Engineer: How does a binder cover exposed methionines and leucines when they lie among lysines and arginines, whose charges need water or a partner? That is the problem at this mostly helical site on an OsmC family protein from Bacteroidota.

The target sequence is: MTVNLQRLDDSFHLQATNENGRTVETDAGPATGGHDAGMRPMQVLLSAVGGCSSIDVIMLLQKQRQDLKDIRIAVTGTRRDEEPRIFTAIHVAYTLVGDIDEKKAERACRLSMEKMCSVSLMLKAGGVEITWDYKVVGE

The starting minibinder, 63 residues long, is: NIFKGMSKELKKLDREEERELRKLERRLKRAKSKRDKERVEEEMDEVEEKYFIKMMRIVKSKQ

In silico complex, binder last:
């Protein structure tokens, strides 16, 4: 798997392109000389946690015939004070919209975070504390 | 269904799971106590978890 990055300005705004032509853009903030024209690299990492886990959760709930109408995920990272300010903890909060059994909702999130989500498992293996919670809401 | 158009490997796993769950469903119908029903339901959960992990490993190997 390869992504290629190309600089879009004379500073820190880059575009990443995958082998299928899909893109993500990153930038730095003004304090670092960036233009805030894309996500911070650390925000892209948090997005990858949510994106990877959503695949597991959506697929399991659909396999179990749950009527999932929408999924919303808030991913929050805690950075240490010492440079480099890596994430020490990440919390994943799922909102599962639809007619979904509570036991099946819990299992989907748990199986993703404990067994299936490559991004969260890599971060956990690197020493990041991963926590999660969920809620089921109606439309 | 997001499993529509499944590969031969995924279809095989789905059939294996259906067979295991059908056996447990028959046991659940015959179970007479709350404790026995809960035990069978726990076994069904374990089967579902086992097959989901196997199927997702195949799905992710194609990414």

Analyst: Every structure and binding effect here is inferred by computation, and none is measured. The binder starts with its second helix across the site, supported by its first helix and N-terminal loop.

Engineer: Might the Phe3Trp variant be expected to bind more poorly than the start?

Analyst: No, it is predicted to bind better. In the binder's loop, Phe3 rests against target Met59 and Lys63. Tryptophan keeps both contacts, reaches target Gln62 and hydrogen bonds to the Met59 backbone. Its larger ring and NH donor plausibly explain the gain. This becomes the working design.

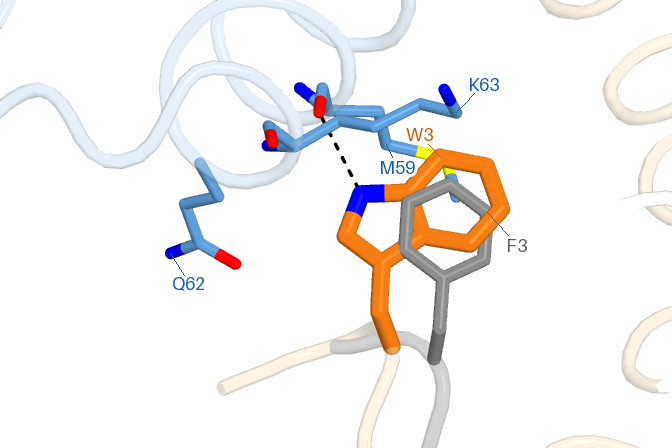
Phe3Trp beside target Met59, Gln62 and Lys63, with the old side chain gray, the new one orange and target residues blue. Dashes in these pictures mark polar contacts in a single prediction; a bond that most other predictions lack is treated as absent in the text.

Engineer: Would Leu10Ala be predicted to bind more weakly than the working design, or more strongly?

Analyst: Weaker binding is predicted, so leucine stays. Neither residue at this first-helix position touches the target steadily, so contacts don't explain it. Leucine may support the binder's own fold.

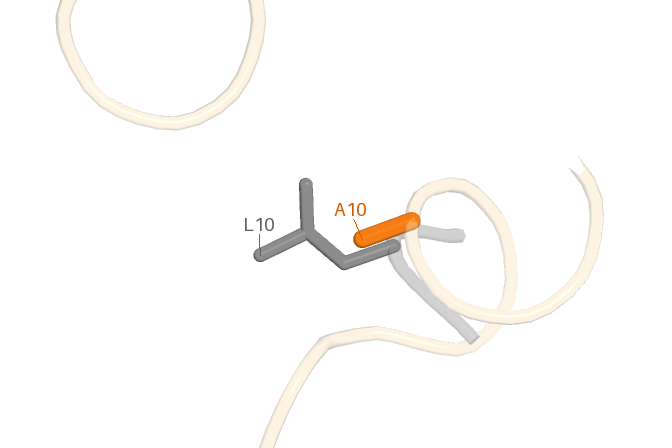
Leu10Ala, with no target residue close enough to draw.

Engineer: Does Trp3Ile + Glu48Gln + Val59Met help or hurt?

Analyst: It hurts predicted binding badly and is dropped. Binder Ile3 loses tryptophan's hold on the target, and neutral Gln48 gives up the salt bridge to target Arg107. The new methionine meets target Met59, as valine does. The two losses are likely causes, though neither is isolated.

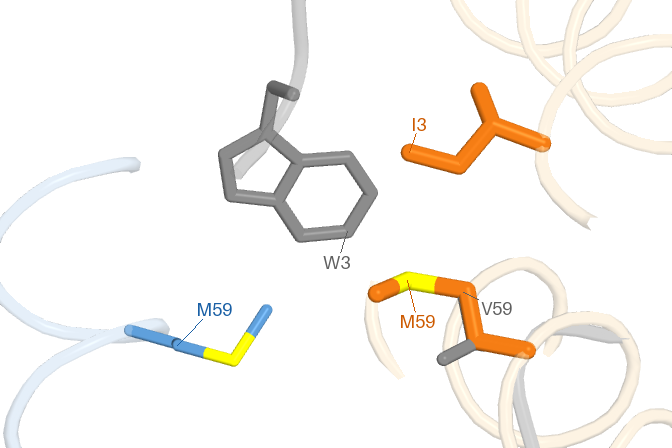
Trp3Ile and Val59Met near target Met59, with the old binder laid onto the new pose.

Engineer: Is Asn1Tyr + Glu49Tyr + Phe52Leu modelled as a poorer binder than the working design?

Analyst: Yes, it is predicted to be poorer and is not kept. Binder Tyr1 settles against target Gln62, and Leu52 leaves target Met59 while reaching Gln64, Arg107 and Leu111. But binder Tyr49 loses glutamate's bridge to target Arg110, and neighboring Glu48 loses its bridge to Arg107. The added packing apparently cannot repay the lost charge pairing.

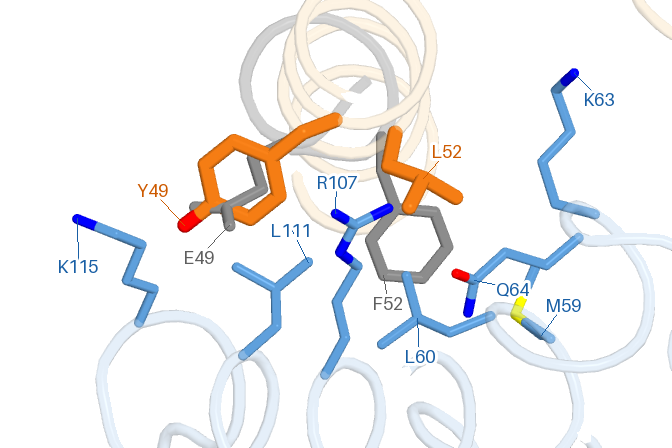
Phe52Leu and Glu49Tyr with target Met59, Leu60, Lys63, Gln64, Arg107, Leu111 and Lys115.

Engineer: Might Met55Ile be expected to bind more poorly?

Analyst: Yes, poorer binding is expected, so methionine stays. Both residues lean on target Lys63, but binder Glu48 and Glu49 lose contact with target Arg107. Isoleucine branches close to the backbone and may alter how the second helix sits.

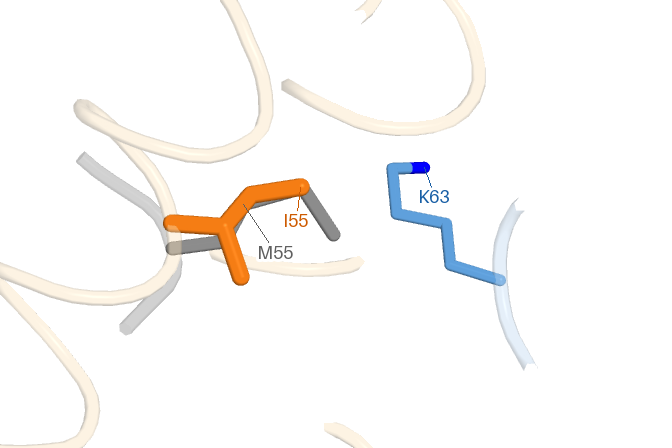
Met55Ile beside target Lys63.

Engineer: Would Glu48Gln + Phe52Lys + Lys60Arg be predicted to bind more weakly or more strongly?

Analyst: Far weaker binding is expected. The binder cannot be placed reliably, so its new contacts are unknown. Removing the acid that pairs with target Arg107 while putting lysine near target Lys63 could create repulsion. The working design stands.

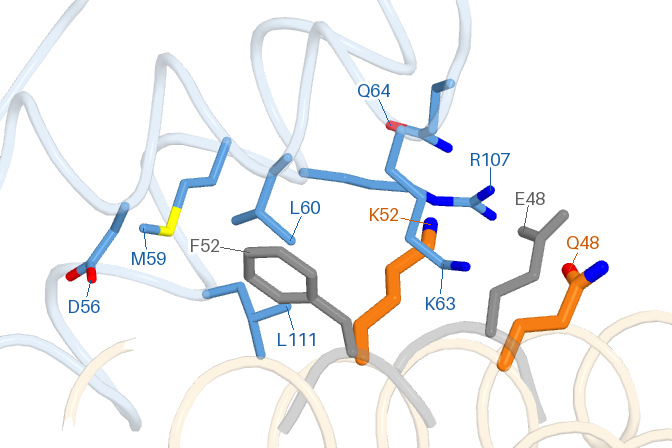
Phe52Lys and Glu48Gln with target Asp56, Met59, Leu60, Lys63, Gln64, Arg107 and Leu111.

Engineer: Does Asn1Phe + Met56Ser + Lys60Ile help or hurt?

Analyst: It hurts greatly in the prediction, which gives no trustworthy arrangement of the complex, and it is discarded. In the working design, binder Met56 covers target Met59 and Met116, while binder Lys60 bonds to target Asp56 and the Met116 backbone. Serine offers little nonpolar surface and isoleucine has no polar tip, so either could contribute.

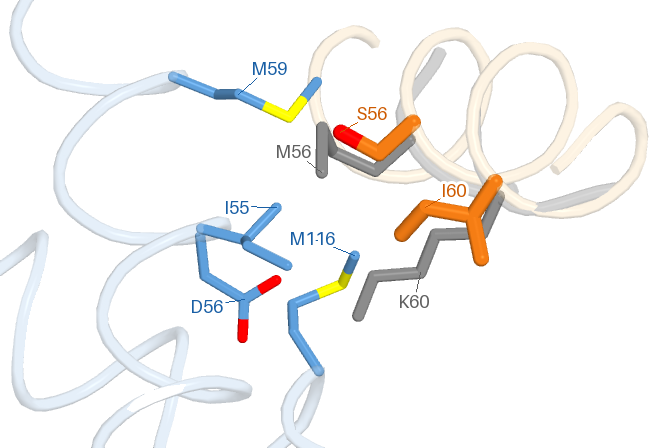
Met56Ser and Lys60Ile with target Ile55, Asp56, Met59 and Met116.

Engineer: Is Asn1Ala + Glu17Asp + Met55Leu predicted to be a poorer binder?

Analyst: Yes, poorer as modelled, and it is set aside. Binder position 1 still grazes target Gln62, while Asp17 keeps the salt bridge to target Lys63 and Leu55 keeps the packing there. Binder Asp14 gains a bridge to that lysine, and Ile53 leaves target Lys115. These changes single out no cause.

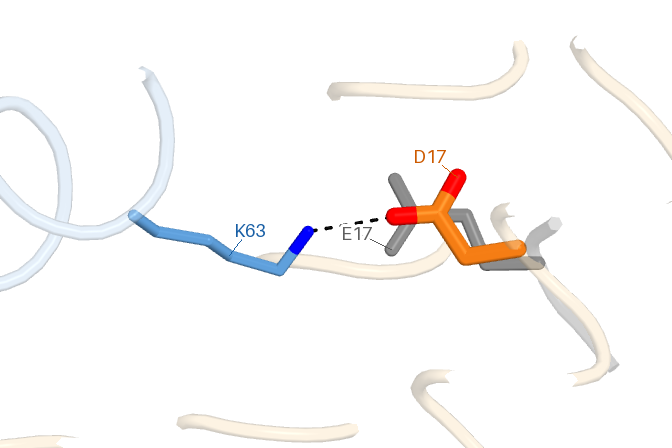
Glu17Asp beside target Lys63.

Engineer: Might Ile2Pro + Asp14Ala + Lys60His be expected to bind more poorly?

Analyst: Yes, much poorer binding is expected. Binder Pro2, which has no backbone NH, loses the hydrogen bond to target Gln62. Binder His60 hydrogen bonds to target Asp56 but lacks lysine's salt bridge and its bond to the Met116 backbone. Binder position 14 has no lasting contact either way. The blame cannot be apportioned, and none is kept.

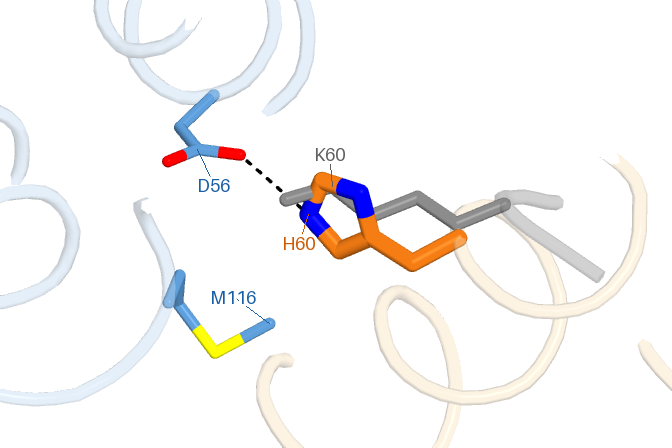
Lys60His with target Asp56 and Met116.

Engineer: Would Ile2Phe + Glu18Gln + Phe52Asp be predicted to bind more weakly or more strongly?

Analyst: Stronger binding is predicted. Binder Phe52 lies against target Met59, Leu60 and Lys63. Aspartate keeps the latter two, forms salt bridges with target Lys63 and Arg107, and hydrogen bonds to Gln64. A small acid seems well suited between those positive charges. Binder Phe2 preserves isoleucine's contacts and Gln18 only brushes target Arg65. The gain belongs to the three together, and all enter the working design.

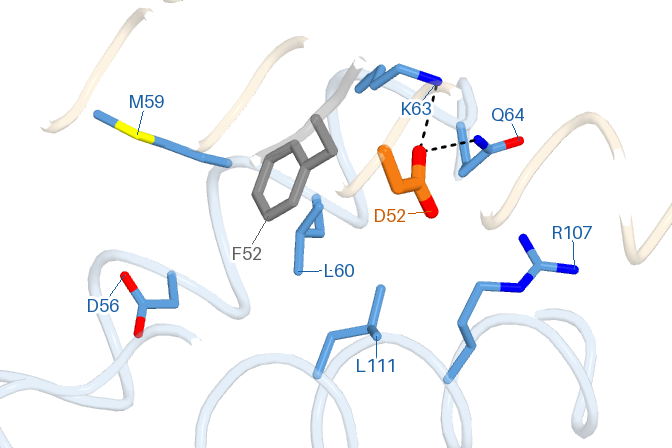
Phe52Asp with target Asp56, Met59, Leu60, Lys63, Gln64, Arg107 and Leu111.

Engineer: Does Met55Phe help or hurt?

Analyst: It helps predicted binding and is carried forward. Methionine touches only target Lys63, whereas the ring also covers target Met59, probably filling the space better. The binder's loop adjusts too: Phe2 trades its backbone bond for packing against target Gln62 and Lys63, and Trp3 moves its hydrogen bond to the Lys63 backbone.

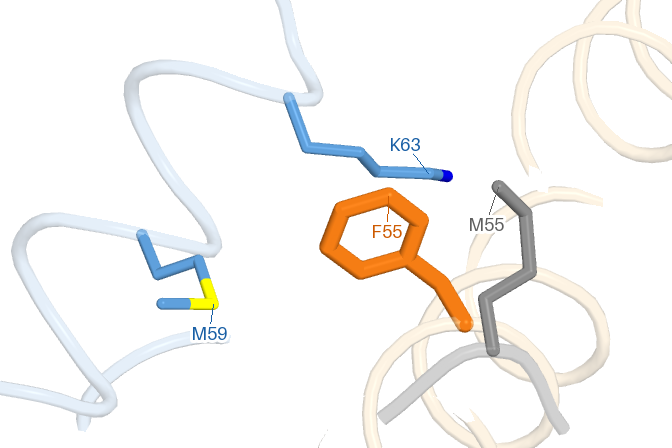
Met55Phe with target Met59 and Lys63.

Engineer: Is Lys60Tyr modelled as a poorer binder than this working design?

Analyst: No, it is predicted to be equivalent, and lysine stays. Near the end of the second helix, tyrosine hydrogen bonds to target Asp56 and lies against it. That seems to offset losing the salt bridge and the contacts with target Met116, so positive charge appears optional here.

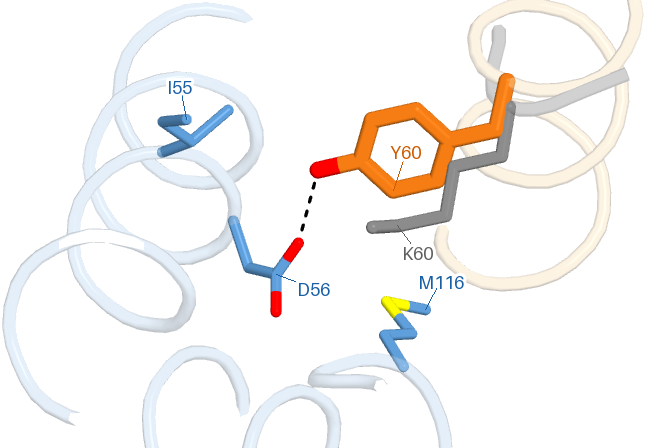
Lys60Tyr with target Ile55, Asp56 and Met116.

Engineer: Might Lys62Glu be expected to bind more poorly?

Analyst: No, similar binding is expected. Neither residue engages the target steadily from the binder's C-terminal end, which may be why charge reversal is tolerated. Binder Trp3 loses its bond to the target Lys63 backbone without evident cost. The replacement is not kept.

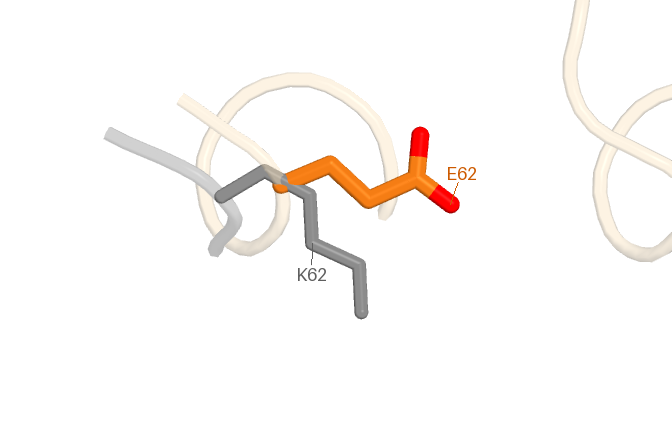
Lys62Glu, with no target residue close enough to draw.

Engineer: Would Glu48Val + Asp52Asn + Ile53Val be predicted to bind more weakly or more strongly?

Analyst: Far more weakly as modelled, so the working design stands. Binder Val48 still touches target Arg107 and Asn52 hydrogen bonds to target Lys63, but the salt bridges from both positions vanish. The shorter Val53 loses target Lys115, and binder Glu49 loses target Arg110. A new bridge from binder Asp45 to Arg107 does not rescue the variant, suggesting that the central acids matter.

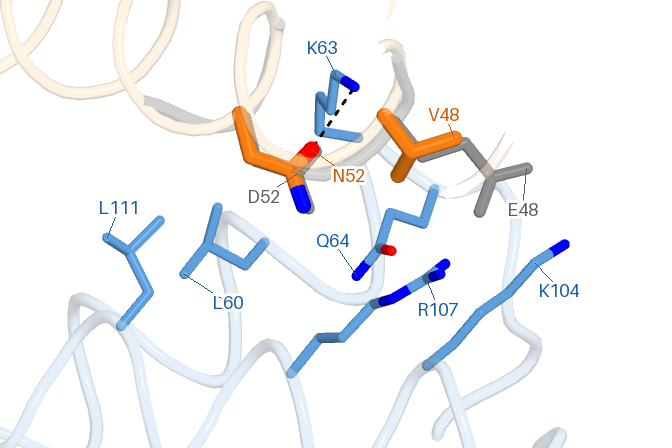
Asp52Asn and Glu48Val with target Leu60, Lys63, Gln64, Lys104, Arg107 and Leu111.

Engineer: Does Phe2Ile + Trp3Phe + Asp52Tyr help or hurt?

Analyst: It hurts computed binding severely. Binder Tyr52 abandons aspartate's bridges to target Lys63 and Arg107 and reaches Asp56, Met59 and Met116, and the whole binder shifts. In its loop, Ile2 retains the packing, but Phe3 lacks tryptophan's hydrogen bond. Bulk and lost charge at position 52 may drive the shift, though the loop could contribute. All three are dropped.

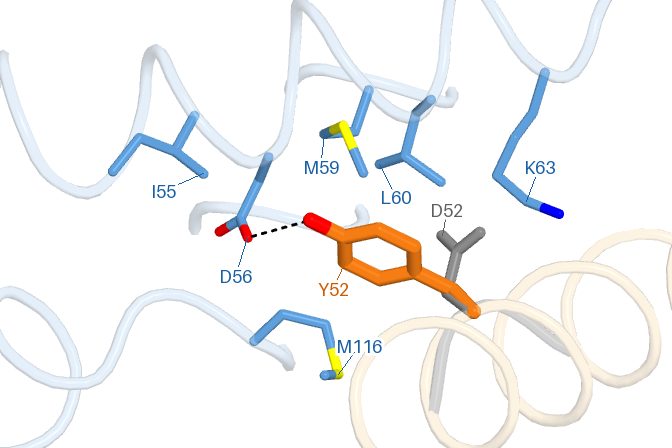
Asp52Tyr with target Ile55, Asp56, Met59, Leu60, Lys63 and Met116, the old binder laid onto the new pose.

Engineer: Is Glu17Ile expected to be a poorer binder?

Analyst: Yes, it is predicted to be poorer, so glutamate stays. From the binder's first helix, Glu17 pairs with target Lys63 and hydrogen bonds to Gln64. Isoleucine can do neither and scarcely reaches the lysine, which probably accounts for the loss.

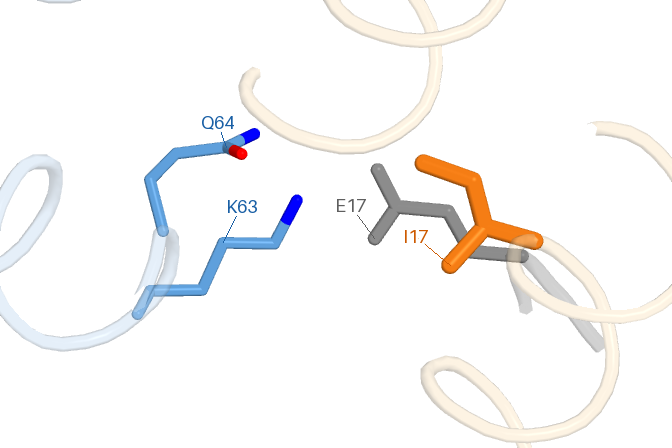
Glu17Ile with target Lys63 and Gln64.

Engineer: Might Glu48His + Glu49Arg + Ile53Leu be expected to bind more poorly?

Analyst: Yes, poorer binding is expected, and it is set aside. Binder His48 hydrogen bonds to target Gln64 but loses the salt bridge to Arg107. Binder Arg49 forfeits the bridge to target Arg110 and brings positive charge near Lys115. Binder Leu53 adds contact with target Met116, apparently too little to compensate.

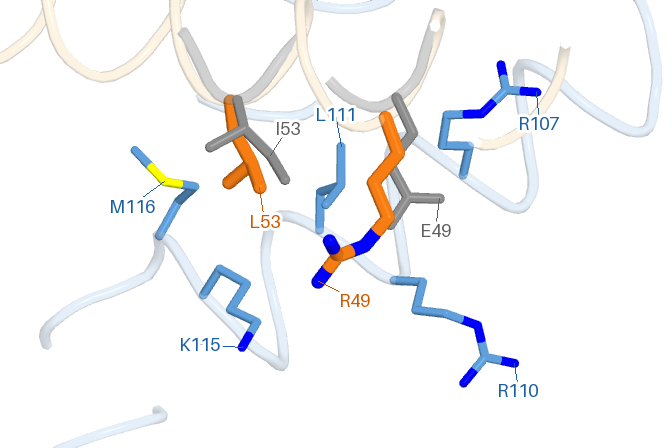
Glu49Arg and Ile53Leu with target Arg107, Arg110, Leu111, Lys115 and Met116.

Engineer: Would Val59Leu be predicted to bind more weakly or more strongly?

Analyst: Probably neither, as the predictions are roughly equal. Both side chains meet target Met59, while binder Phe55 loses that contact and Lys60 stops resting on target Met116. The extra carbon brings no evident benefit, so valine stays.

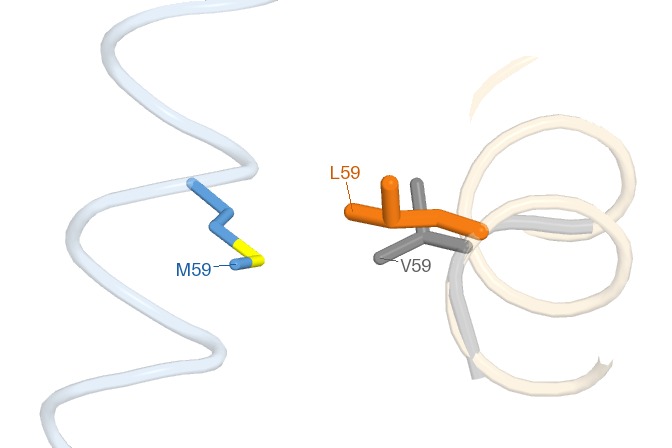
Val59Leu beside target Met59.

Engineer: Which design comes out best overall?

Analyst: The one carrying Ile2Phe + Phe3Trp + Glu18Gln + Phe52Asp + Met55Phe, predicted to bind far better than the start, with a confidently modelled interface.

Its sequence is: NFWKGMSKELKKLDREEQRELRKLERRLKRAKSKRDKERVEEEMDEVEEKYDIKFMRIVKSKQ

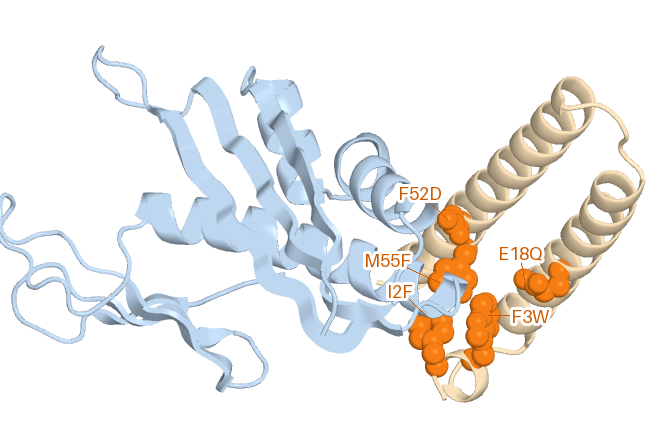
The final complex, with the target pale blue, the binder pale orange and side chains that differ from the start as orange spheres.

Engineer: What does this target want from a binder?

Analyst: The predictions favor acids facing its positive charges: binder Glu17 at target Lys63, Asp45 at Lys103, Glu48 at Arg107, Glu49 at Arg110, and Asp52 between Lys63 and Arg107. Of these, only Glu17 is supported by a single replacement.

They also favor nonpolar cover beside those pairs. Binder Phe2, Phe55, Met56 and Val59 surround target Met59, while binder Ile53 covers target Leu111 and Lys115. Tryptophan at binder position 3 and phenylalanine at 55 each improve predicted binding alone. Binder position 59 accepts valine or leucine, and position 60 accepts lysine or tyrosine as a partner for target Asp56.

The predictions argue against trimming binder Leu10 to alanine or putting isoleucine at 17 or 55. On the evidence of combined replacements, they also disfavor neutralizing the central acids, adding positive charge at 49 or 52, and stripping away the large side chains at 3 and 56.